Interface substitutions in an antibody Fv against a VOC domain-containing protein

The starting design is an antibody Fv that sits across the loops, strands and helices of a VOC domain-containing protein, engaging it with both chains. All structures and changes in binding described here are computed, and none has been tested experimentally.

Target: MAKFVLNSMLLGSTDAERLKAWYRDGFHAEVDGYGNLNLGGFGLVIEQRDDVTTKTVEPGRHIVNFEVEDIEAAAAHLRTLDVDWLVHPEDRGVGWFATLIDPDGNYVQLIQMKPEYFANL

Starting design: VH: EVQLVESGAEVKKPGSSVKVSCKASGDSFRRYTFSWVRQAPGQGLEWMGGIVPILGTANYAQKFQGRVTITADESTSTAYMELSSLRSEDTAVYYCARYDEGPFSPPKGGTEREVWGQGTTVTVSS VL: QSALTQPASVSGSLGQSVTISCTGSSSNIGGYWAVSWYQQHPGKAPNLMIYDSIRSSGVSNRFSGSKSGNTASLTISGLQAEDEADYYCSSTDRDSKRVFGGGTKLTVL

Predicted starting complex, target first:
């Protein structure tokens, strides 16, 4: 039986170097030997393409999510980078959530789940 | 679509208690935050507290700590707010509210973010 | 005493713009916590208009929210008679407690 491992995502951009820098600096990504970003073992491949728009028209179609241990500290860090916010951190009950807008207009979400959520599933 | 239906109006004497119910329609009751907000006549909105059923604990505004108890019953998809030691200044409309979309989704334009009950009038008089 | 301070009233003429301020502290607005704005007409339940920067369903683009430092602002352009209402800001603090501003009565002249 074939085994599948979801290990990466490709983001197409009209300005791949700008987009790559945003994710690298915003989320402390490591850069592998091919120049791709690595985030805790998950690959983020950002590739120059001319068949996408400069800004997405469907920012909620696919949303990259980052789990964080302390959303207040994560937000403070991202503020020093002058990032664009769709929604600043807030308590949505089961956890704390925030949404950023990357340079191509895509939504990117921060998530800090409350421990009780997992204990009571 | 989610609807929140609150229990009917109540007239209470000082020193007694009131328990207002908020029945929610729809799925996934246990993952949403249910909040209670009151408004005395001619006054502003005042958050009393809330509960996320899956977390099993309520969070209360300091002003009401010790007098308010907020609970949830997953089997009936109903949240409750009980306010004890009633005073005349507790005369108000009591609203329940819930976040309309799942908590994991970022907000989107053109949708309602919160759903409010119709309000329950509680009158405290001697 | 509210943790979020709003002016008690503001007024503007039809077609003009008005801004309602909401000032908090580093534990809420200044700590990067999201801010919401509610409109309430007499005898009605509050209606969420703005969730940080996002307009709720049916809310005109004449309404916009912004924030800087400890202050959030609701701007209403092209004032219309139906905009006359009470407006509340709200935010959550770091202890997961929600707070409302004291409310602002908007009068359309």
């Amino acid at each position: 039986m074939a085994k599948f491992v979801l290990n990466s995502m490709l983001l197409g951009s009209t300005d791949a170097e700008r987009l790559k820098a945003w994710y690298r600096d915003g989320f402390h990504a490591e850069v592998d030997g091919y120049g791709n970003l690595n985030l805790g073992g998950f690959g983020l491949v950002i590739e120059q393409r001319d068949d996408v728009t400069t800004k997405t028209v469907e920012p909620g179609r696919h949303i990259v999510n980052f789990e964080v241990e302390d959303i207040e500290a994560a937000a403070a860090h991202l503020r020093t980078l002058d990032v664009d916010w769709l929604v600043h951190p807030e308590d949505r009950g089961v956890g704390w959530f925030a949404t950023l807008i990357d340079p191509d207009g895509n939504y990117v979400q921060l998530i800090q789940m409350k421990p009780e959520y997992f204990a009571n599933l | 679509e989610v609807q929140l239906v609150e229990s009917g109006a109540e007239v209470k004497k000082p020193g007694s208690s009131v328990k207002v119910s908020c029945k929610a329609s729809g799925d996934s009751f246990r993952r949403y935050t249910f909040s209670w907000v009151r408004q005395a006549p001619g006054q502003g909105l005042e958050w009393m507290g809330g509960i996320v059923p899956i977390l099993g604990t309520a969070n209360y505004a300091q002003k009401f700590q010790g007098r308010v108890t907020i609970t949830a019953d997953e089997s009936t998809s109903t949240a409750y707010m009980e306010l004890s030691s009633l005073r005349s200044e507790d005369t108000a409309v009591y609203y329940c509210a819930r976040y309309d979309e799942g908590p994991f989704s970022p907000p989107k334009g053109g949708t309602e973010r919160e759903v409010w009950g119709q309000g329950t009038t509680v009158t405290v008089s001697s | 005493q509210s943790a979020l301070t709003q002016p008690a009233s503001v007024s503007g003429s039809l077609g003009q713009s008005v801004t309602i301020s909401c000032t908090g502290s580093s534990s809420n607005i200044g700590g990067y916590w999201a801010v919401s704005w509610y409109q309430q007409h007499p005898g009605k339940a509050p209606n969420l208009m703005i969730y940080d920067s996002i307009r709720s369903s049916g809310v005109s683009n004449r309404f916009s929210g912004s924030k800087s430092g400890n202050t959030a602002s609701l701007t209403i352009s092209g004032l219309q008679a139906e905009d006359e209402a009470d407006y509340y800001c709200s935010s959550t603090d770091r202890d997961s407690k929600r707070v409302f501003g004291g409310g602002t009565k908007l009068t359309v002249l």

Residues are numbered sequentially along each chain. In CDR-H3, heavy-chain F104 lies against target F97, M113 and Y117, while the backbone on either side of it hydrogen bonds to target R92. Heavy-chain L55 rests on target K114, E116 and Y117. Light-chain W33, A34, Y51, D52 and I54 line the target loop from L86 to E90.

The first variant combines heavy-chain S to Y at position 105 and P to N at position 107 with light-chain Y to R at position 51, and predicted affinity is essentially unchanged. CDR-H3 gives up backbone hydrogen bonds to target R92 and the proline's contact with V87. In the light-chain framework, arginine replaces a hydrogen bond to target E90 with a salt bridge but loses V87. Gains and losses may cancel, and the starting sequence remains the working design.

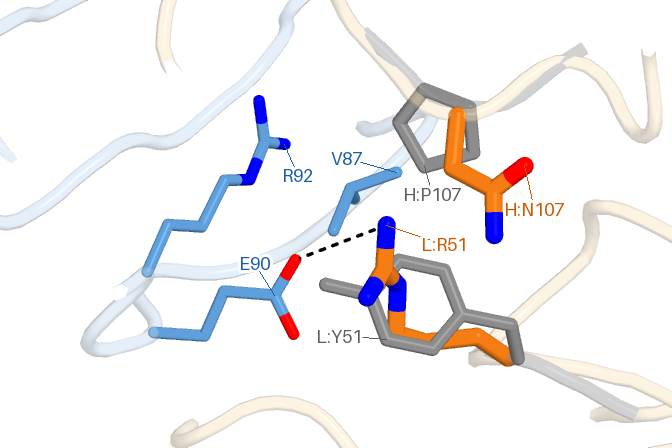
Light-chain Y to R at position 51 and heavy-chain P to N at position 107, with old side chains gray, new ones orange and target V87, E90 and R92 blue. Throughout, dashed lines are the polar contacts of just the one model drawn; a bond that most other predictions lack is treated as absent in the text.

Heavy-chain R to G at position 30 is computed to be neutral and is not kept. This CDR-H1 arginine only grazes target N120, and glycine makes no lasting contact, so the side chain appears to contribute little.

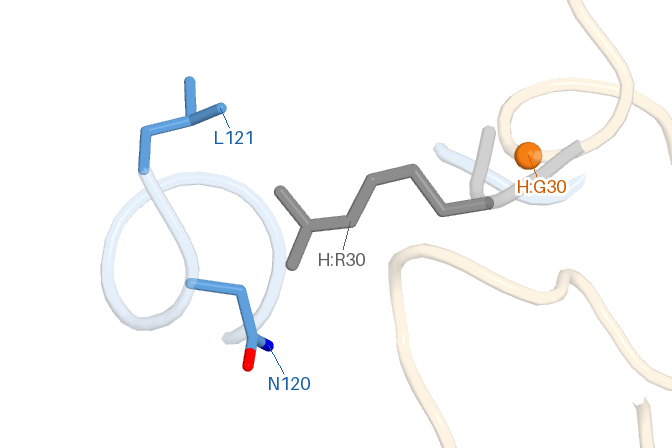
Heavy-chain R to G at position 30, near target N120 and L121.

With heavy-chain P to M at position 103, the calculation shows no clear preference. Methionine preserves the nonpolar contact between CDR-H3 and target V94, but loses the packing and backbone hydrogen bond with R92. The retained contact may be enough to make the exchange tolerable. Proline stays.

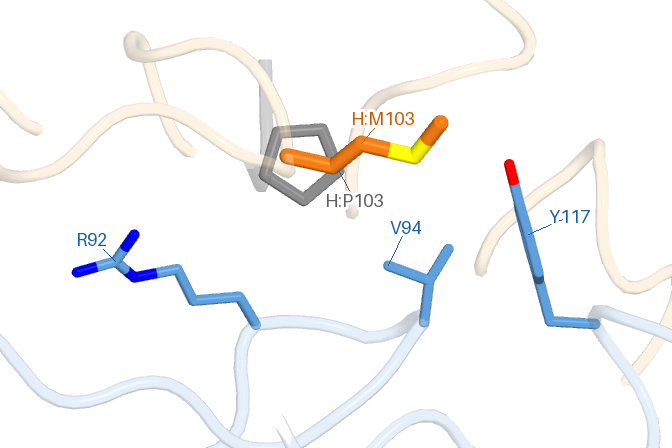
Heavy-chain P to M at position 103, with target R92, V94 and Y117.

Light-chain D to G at position 93 is favored by the calculation and enters the working design. Both residues in this CDR-L3 position merely brush target W96, so direct contacts do not explain the gain. Glycine may relax the loop, or removing a negative charge may suit an acidic part of the target.

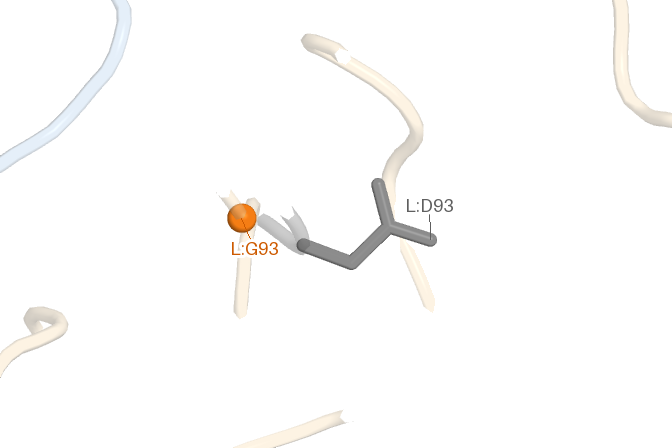
Light-chain D to G at position 93, with no target residue close enough to draw.

Predicted affinity decreases with light-chain S to D at position 96. The CDR-L3 serine hydrogen bonds to target D91. Aspartate gains a salt bridge with target K114, but loses that hydrogen bond and places its negative charge beside D91. Repulsion probably outweighs the new pairing, and serine is retained.

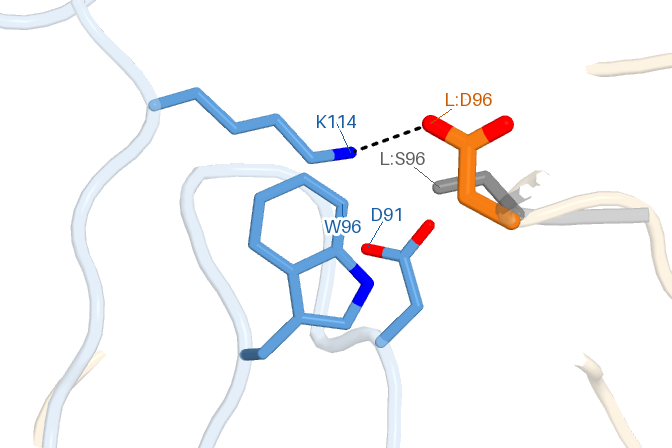
Light-chain S to D at position 96, beside target D91, W96 and K114.

Heavy-chain S to F at position 105 is computed to be unfavorable and is dropped. The backbone hydrogen bond to target R92 disappears, and the ring only skims R92 and Q109, apparently offering little in return. Tyrosine lost the same bond in the neutral first variant, where the accompanying substitutions may have masked a cost.

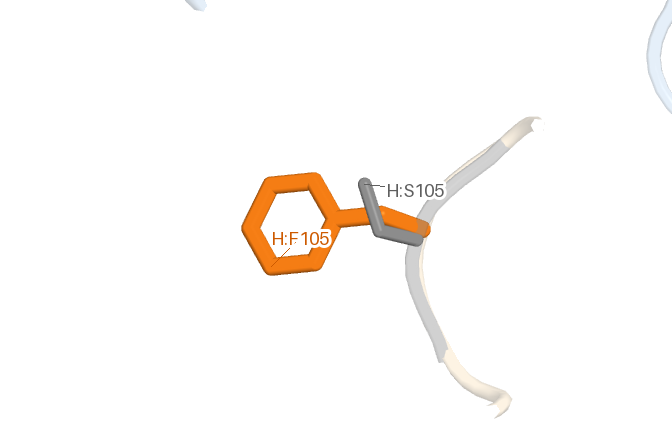
Heavy-chain S to F at position 105, with no target residue within drawing range.

For light-chain Y to G at position 32, predicted affinity increases. The CDR-L1 tyrosine leans on R79 in a target helix, which glycine hardly reaches. However, neighboring light-chain W33 gains a hydrogen bond to target E72, and heavy-chain T33 and light-chain T92 bond to the target backbone at G93 and D91, respectively. Removing the ring may let the surrounding loops settle more closely. Glycine is carried forward.

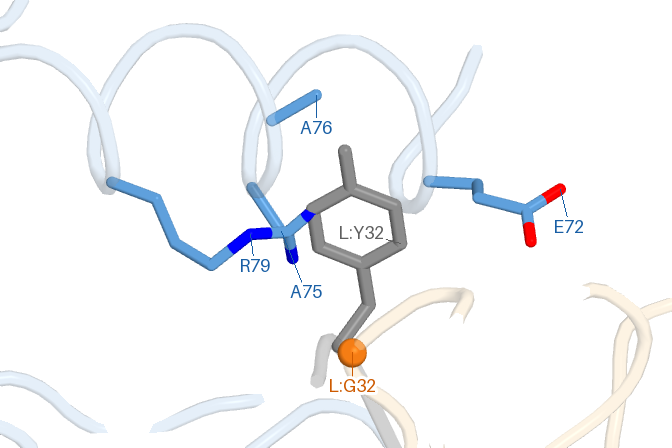
Light-chain Y to G at position 32, facing target E72, A75, A76 and R79.

The next variant joins heavy-chain P to F at position 103 and E to D at position 112 with light-chain R to T at position 98, and is computed to be favorable. Heavy-chain F103 keeps the backbone hydrogen bond to target R92 and lies against both R92 and V94, whereas proline in the working design covers only V94. The other two positions make no persistent target contact before or after. A ring suits the flat end of an arginine and the nonpolar surface of a valine, but no substitution is isolated here. All three are adopted.

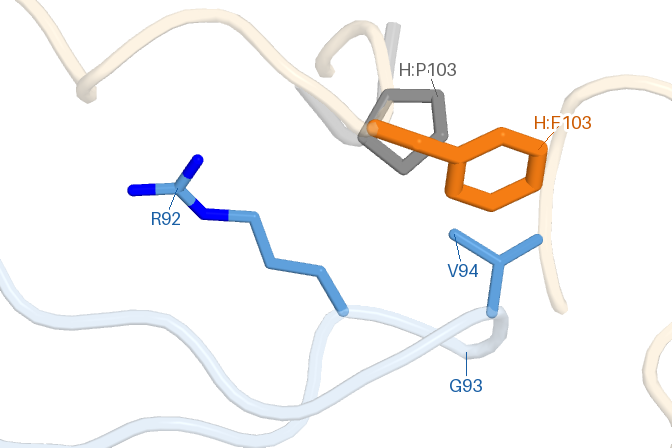
Heavy-chain P to F at position 103, with target R92, G93 and V94.

Light-chain W to V at position 33 is strongly disfavored by the calculation. This CDR-L1 tryptophan spans target I71, E72, P89, E90 and W96, bridging a helix, a loop and a strand, and hydrogen bonds to E72. Valine reaches only W96 and has no side-chain donor. The lost coverage likely explains the penalty, and tryptophan stays.

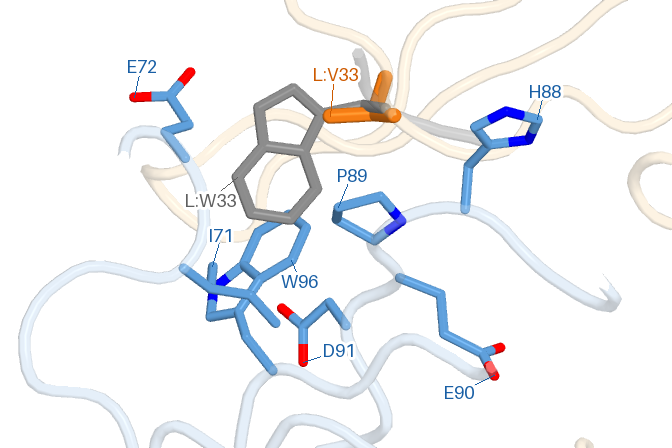
Light-chain W to V at position 33, among target I71, E72, P89, E90 and W96.

With light-chain A to I at position 34, predicted affinity decreases sharply. The backbone hydrogen bond between CDR-L1 and target P89 survives, but packing shifts from target H88 to E90, and light-chain Y51 loses contact with target V87. Where the backbones approach this closely, a branched side chain may be too bulky. Alanine is kept.

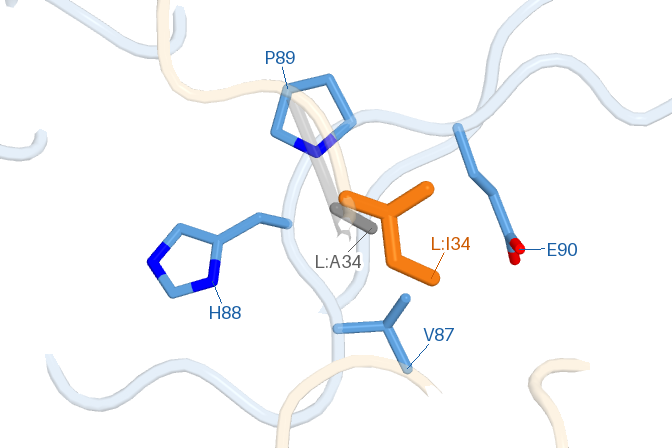
Light-chain A to I at position 34, along target V87, H88, P89 and E90.

A variant carrying heavy-chain I to L at position 54 and L to G at position 55, plus light-chain D to K at position 52, is computed to be highly unfavorable and is set aside. It cannot be placed reliably on the target, so its contacts are unknown. In the working design, heavy-chain I54 is peripheral, heavy-chain L55 covers target V94, E116 and Y117, and light-chain D52 hydrogen bonds to the side chain and backbone of target H88. Losing either set of interactions could be costly.

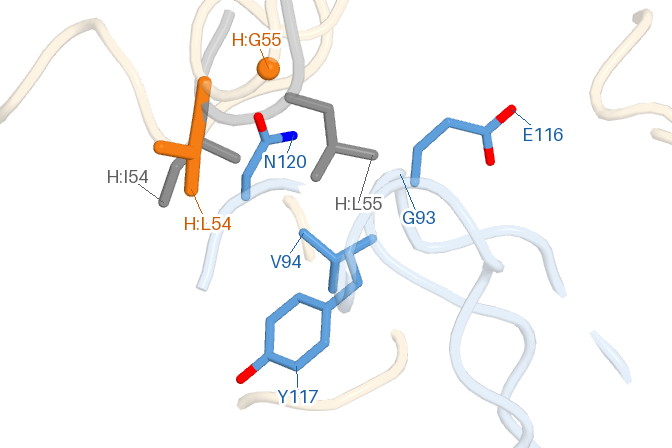
Heavy-chain I to L at position 54 and L to G at position 55, overlaid on the working design's pose near target V94, E116, Y117 and N120.

Heavy-chain T to D at position 57, together with light-chain W to M at position 33 and D to T at position 52, gives a large decrease in predicted affinity. The new CDR-H2 aspartate loses threonine's contact with target E116, itself acidic. Methionine only brushes the surface that tryptophan covers, and the new CDR-L2 threonine lets go of target H88. The effects cannot be separated, although the valine variant suggests that losing tryptophan contributes. None is retained.

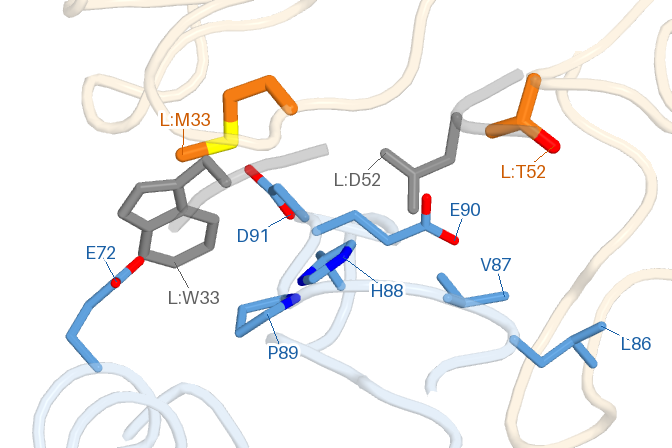
Light-chain W to M at position 33 and D to T at position 52, near target E72, H88, P89 and E90.

Heavy-chain F to H at position 103 is disfavored by the calculation. The smaller, more polar ring loses target V94, and the residue makes only glancing contact with R92, without the backbone hydrogen bond. Proline, methionine and phenylalanine all reach V94, which suggests a preference for nonpolar surface here. Phenylalanine remains.

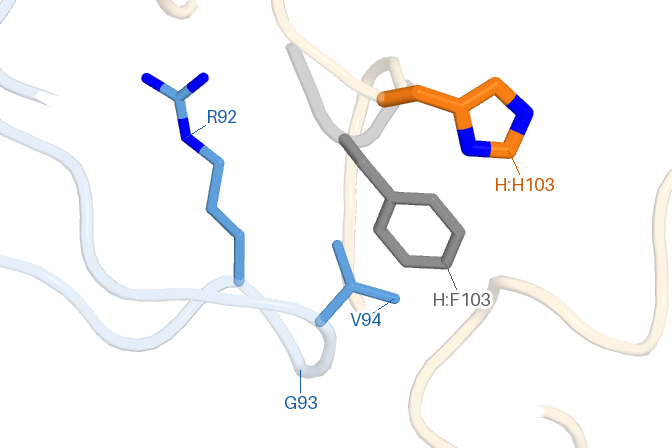
Heavy-chain F to H at position 103, with target R92, G93 and V94.

For heavy-chain P to Y at position 107, predicted affinity decreases, and proline is kept. Tyrosine loses the contact with target V87 and finds no stable replacement, while adjacent heavy-chain P106 parts from target Q109. Proline may both fit this spot and stiffen CDR-H3. Asparagine also lost V87, though in a neutral combination that could conceal its effect.

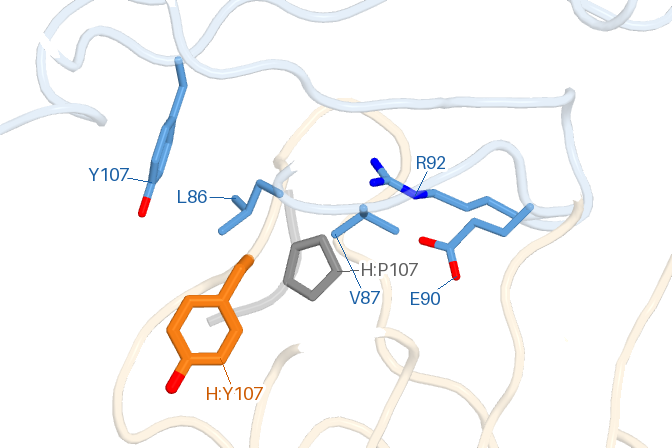
Heavy-chain P to Y at position 107, near target L86, V87, E90 and R92.

Light-chain R to I at position 94 leaves predicted affinity about level and is not adopted. The CDR-L3 arginine forms salt bridges with target D70 and E72 and rests against W96. Isoleucine keeps only the W96 contact, suggesting that the salt bridges bring little net benefit.

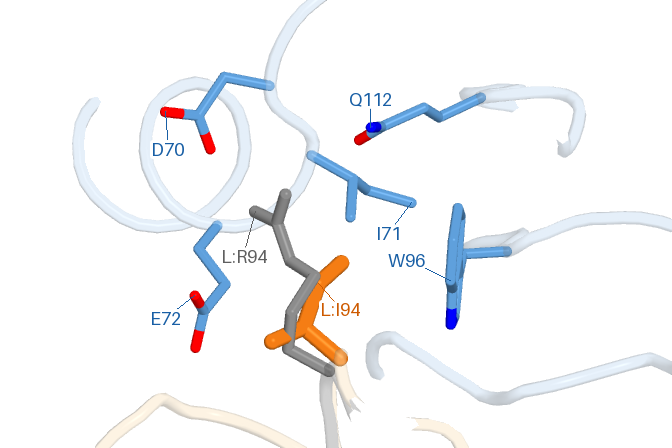
Light-chain R to I at position 94, beside target D70, E72 and W96.

Light-chain R to H at position 94 is also computed to be neutral. Histidine forfeits the same salt bridges but stays against target W96 and adds a backbone hydrogen bond to it. Contact with W96, common to all three residues, may matter more than charge. The working design keeps arginine.

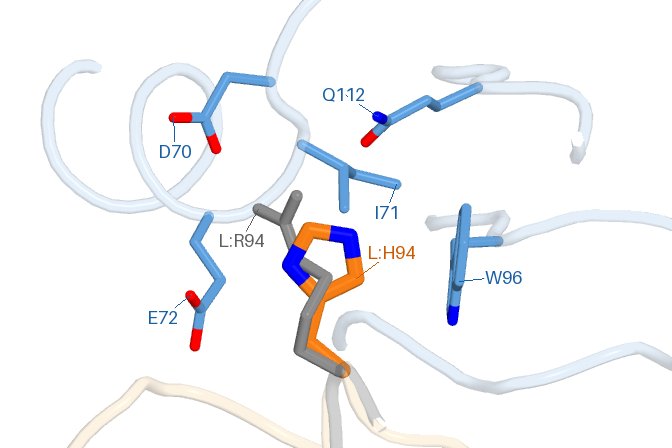
Light-chain R to H at position 94, beside target D70, E72 and W96.

Heavy-chain L to F at position 55 is computed to be unfavorable, so leucine stays. Phenylalanine maintains contact with target V94, E116 and Y117 and adds K114, but the backbone hydrogen bond to N120 is lost, and heavy-chain T57 separates from target E116. The larger ring may shift CDR-H2 on this helix.

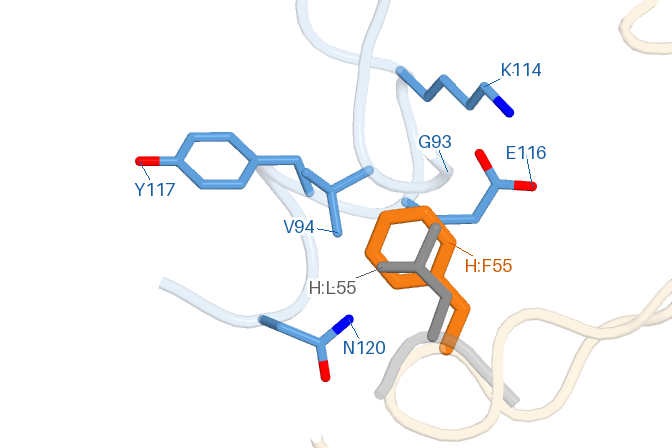
Heavy-chain L to F at position 55, with target V94, K114, E116, Y117 and N120.

The best design overall carries light-chain G32, G93 and T98 with heavy-chain F103 and D112. The calculation strongly favors it over the start, and its interface is modelled with confidence.

Final design: VH: EVQLVESGAEVKKPGSSVKVSCKASGDSFRRYTFSWVRQAPGQGLEWMGGIVPILGTANYAQKFQGRVTITADESTSTAYMELSSLRSEDTAVYYCARYDEGFFSPPKGGTDREVWGQGTTVTVSS VL: QSALTQPASVSGSLGQSVTISCTGSSSNIGGGWAVSWYQQHPGKAPNLMIYDSIRSSGVSNRFSGSKSGNTASLTISGLQAEDEADYYCSSTGRDSKTVFGGGTKLTVL

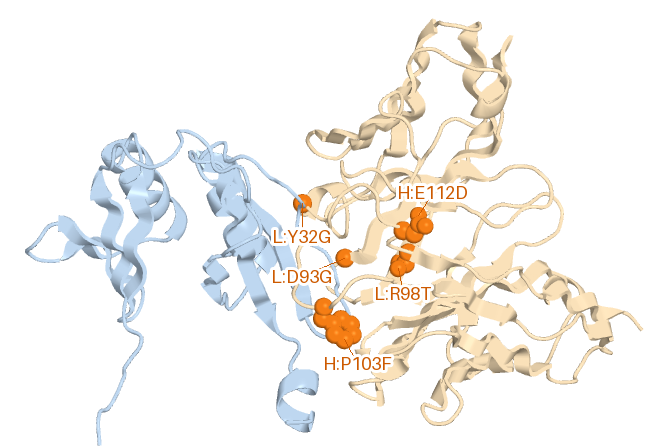
The final complex, with the target pale blue, the binder pale orange and side chains that differ from the start as orange spheres.

Against this target, the predictions favor a close fit along the loop from L86 to V94. On the light chain, that means a broad tryptophan at 33, a small alanine at 34 and a neutral hydrogen-bonding serine at 96. Aspartate at 52, facing target H88, probably matters too, although it was replaced only in combinations. Glycine is preferred over the starting residues at light-chain 32 and 93, while position 94 accepts varied side chains that reach target W96.

On the heavy chain, the predictions favor leucine at 55, a nonpolar residue such as phenylalanine at 103, serine at 105 and proline at 107. Heavy-chain F104 and P106 cover the target's strands but were never varied. The calculations argue against shrinking light-chain W33, placing an acid beside target D91, putting histidine at heavy-chain 103, and adding bulk at light-chain 34 or heavy-chain 55, 105 and 107.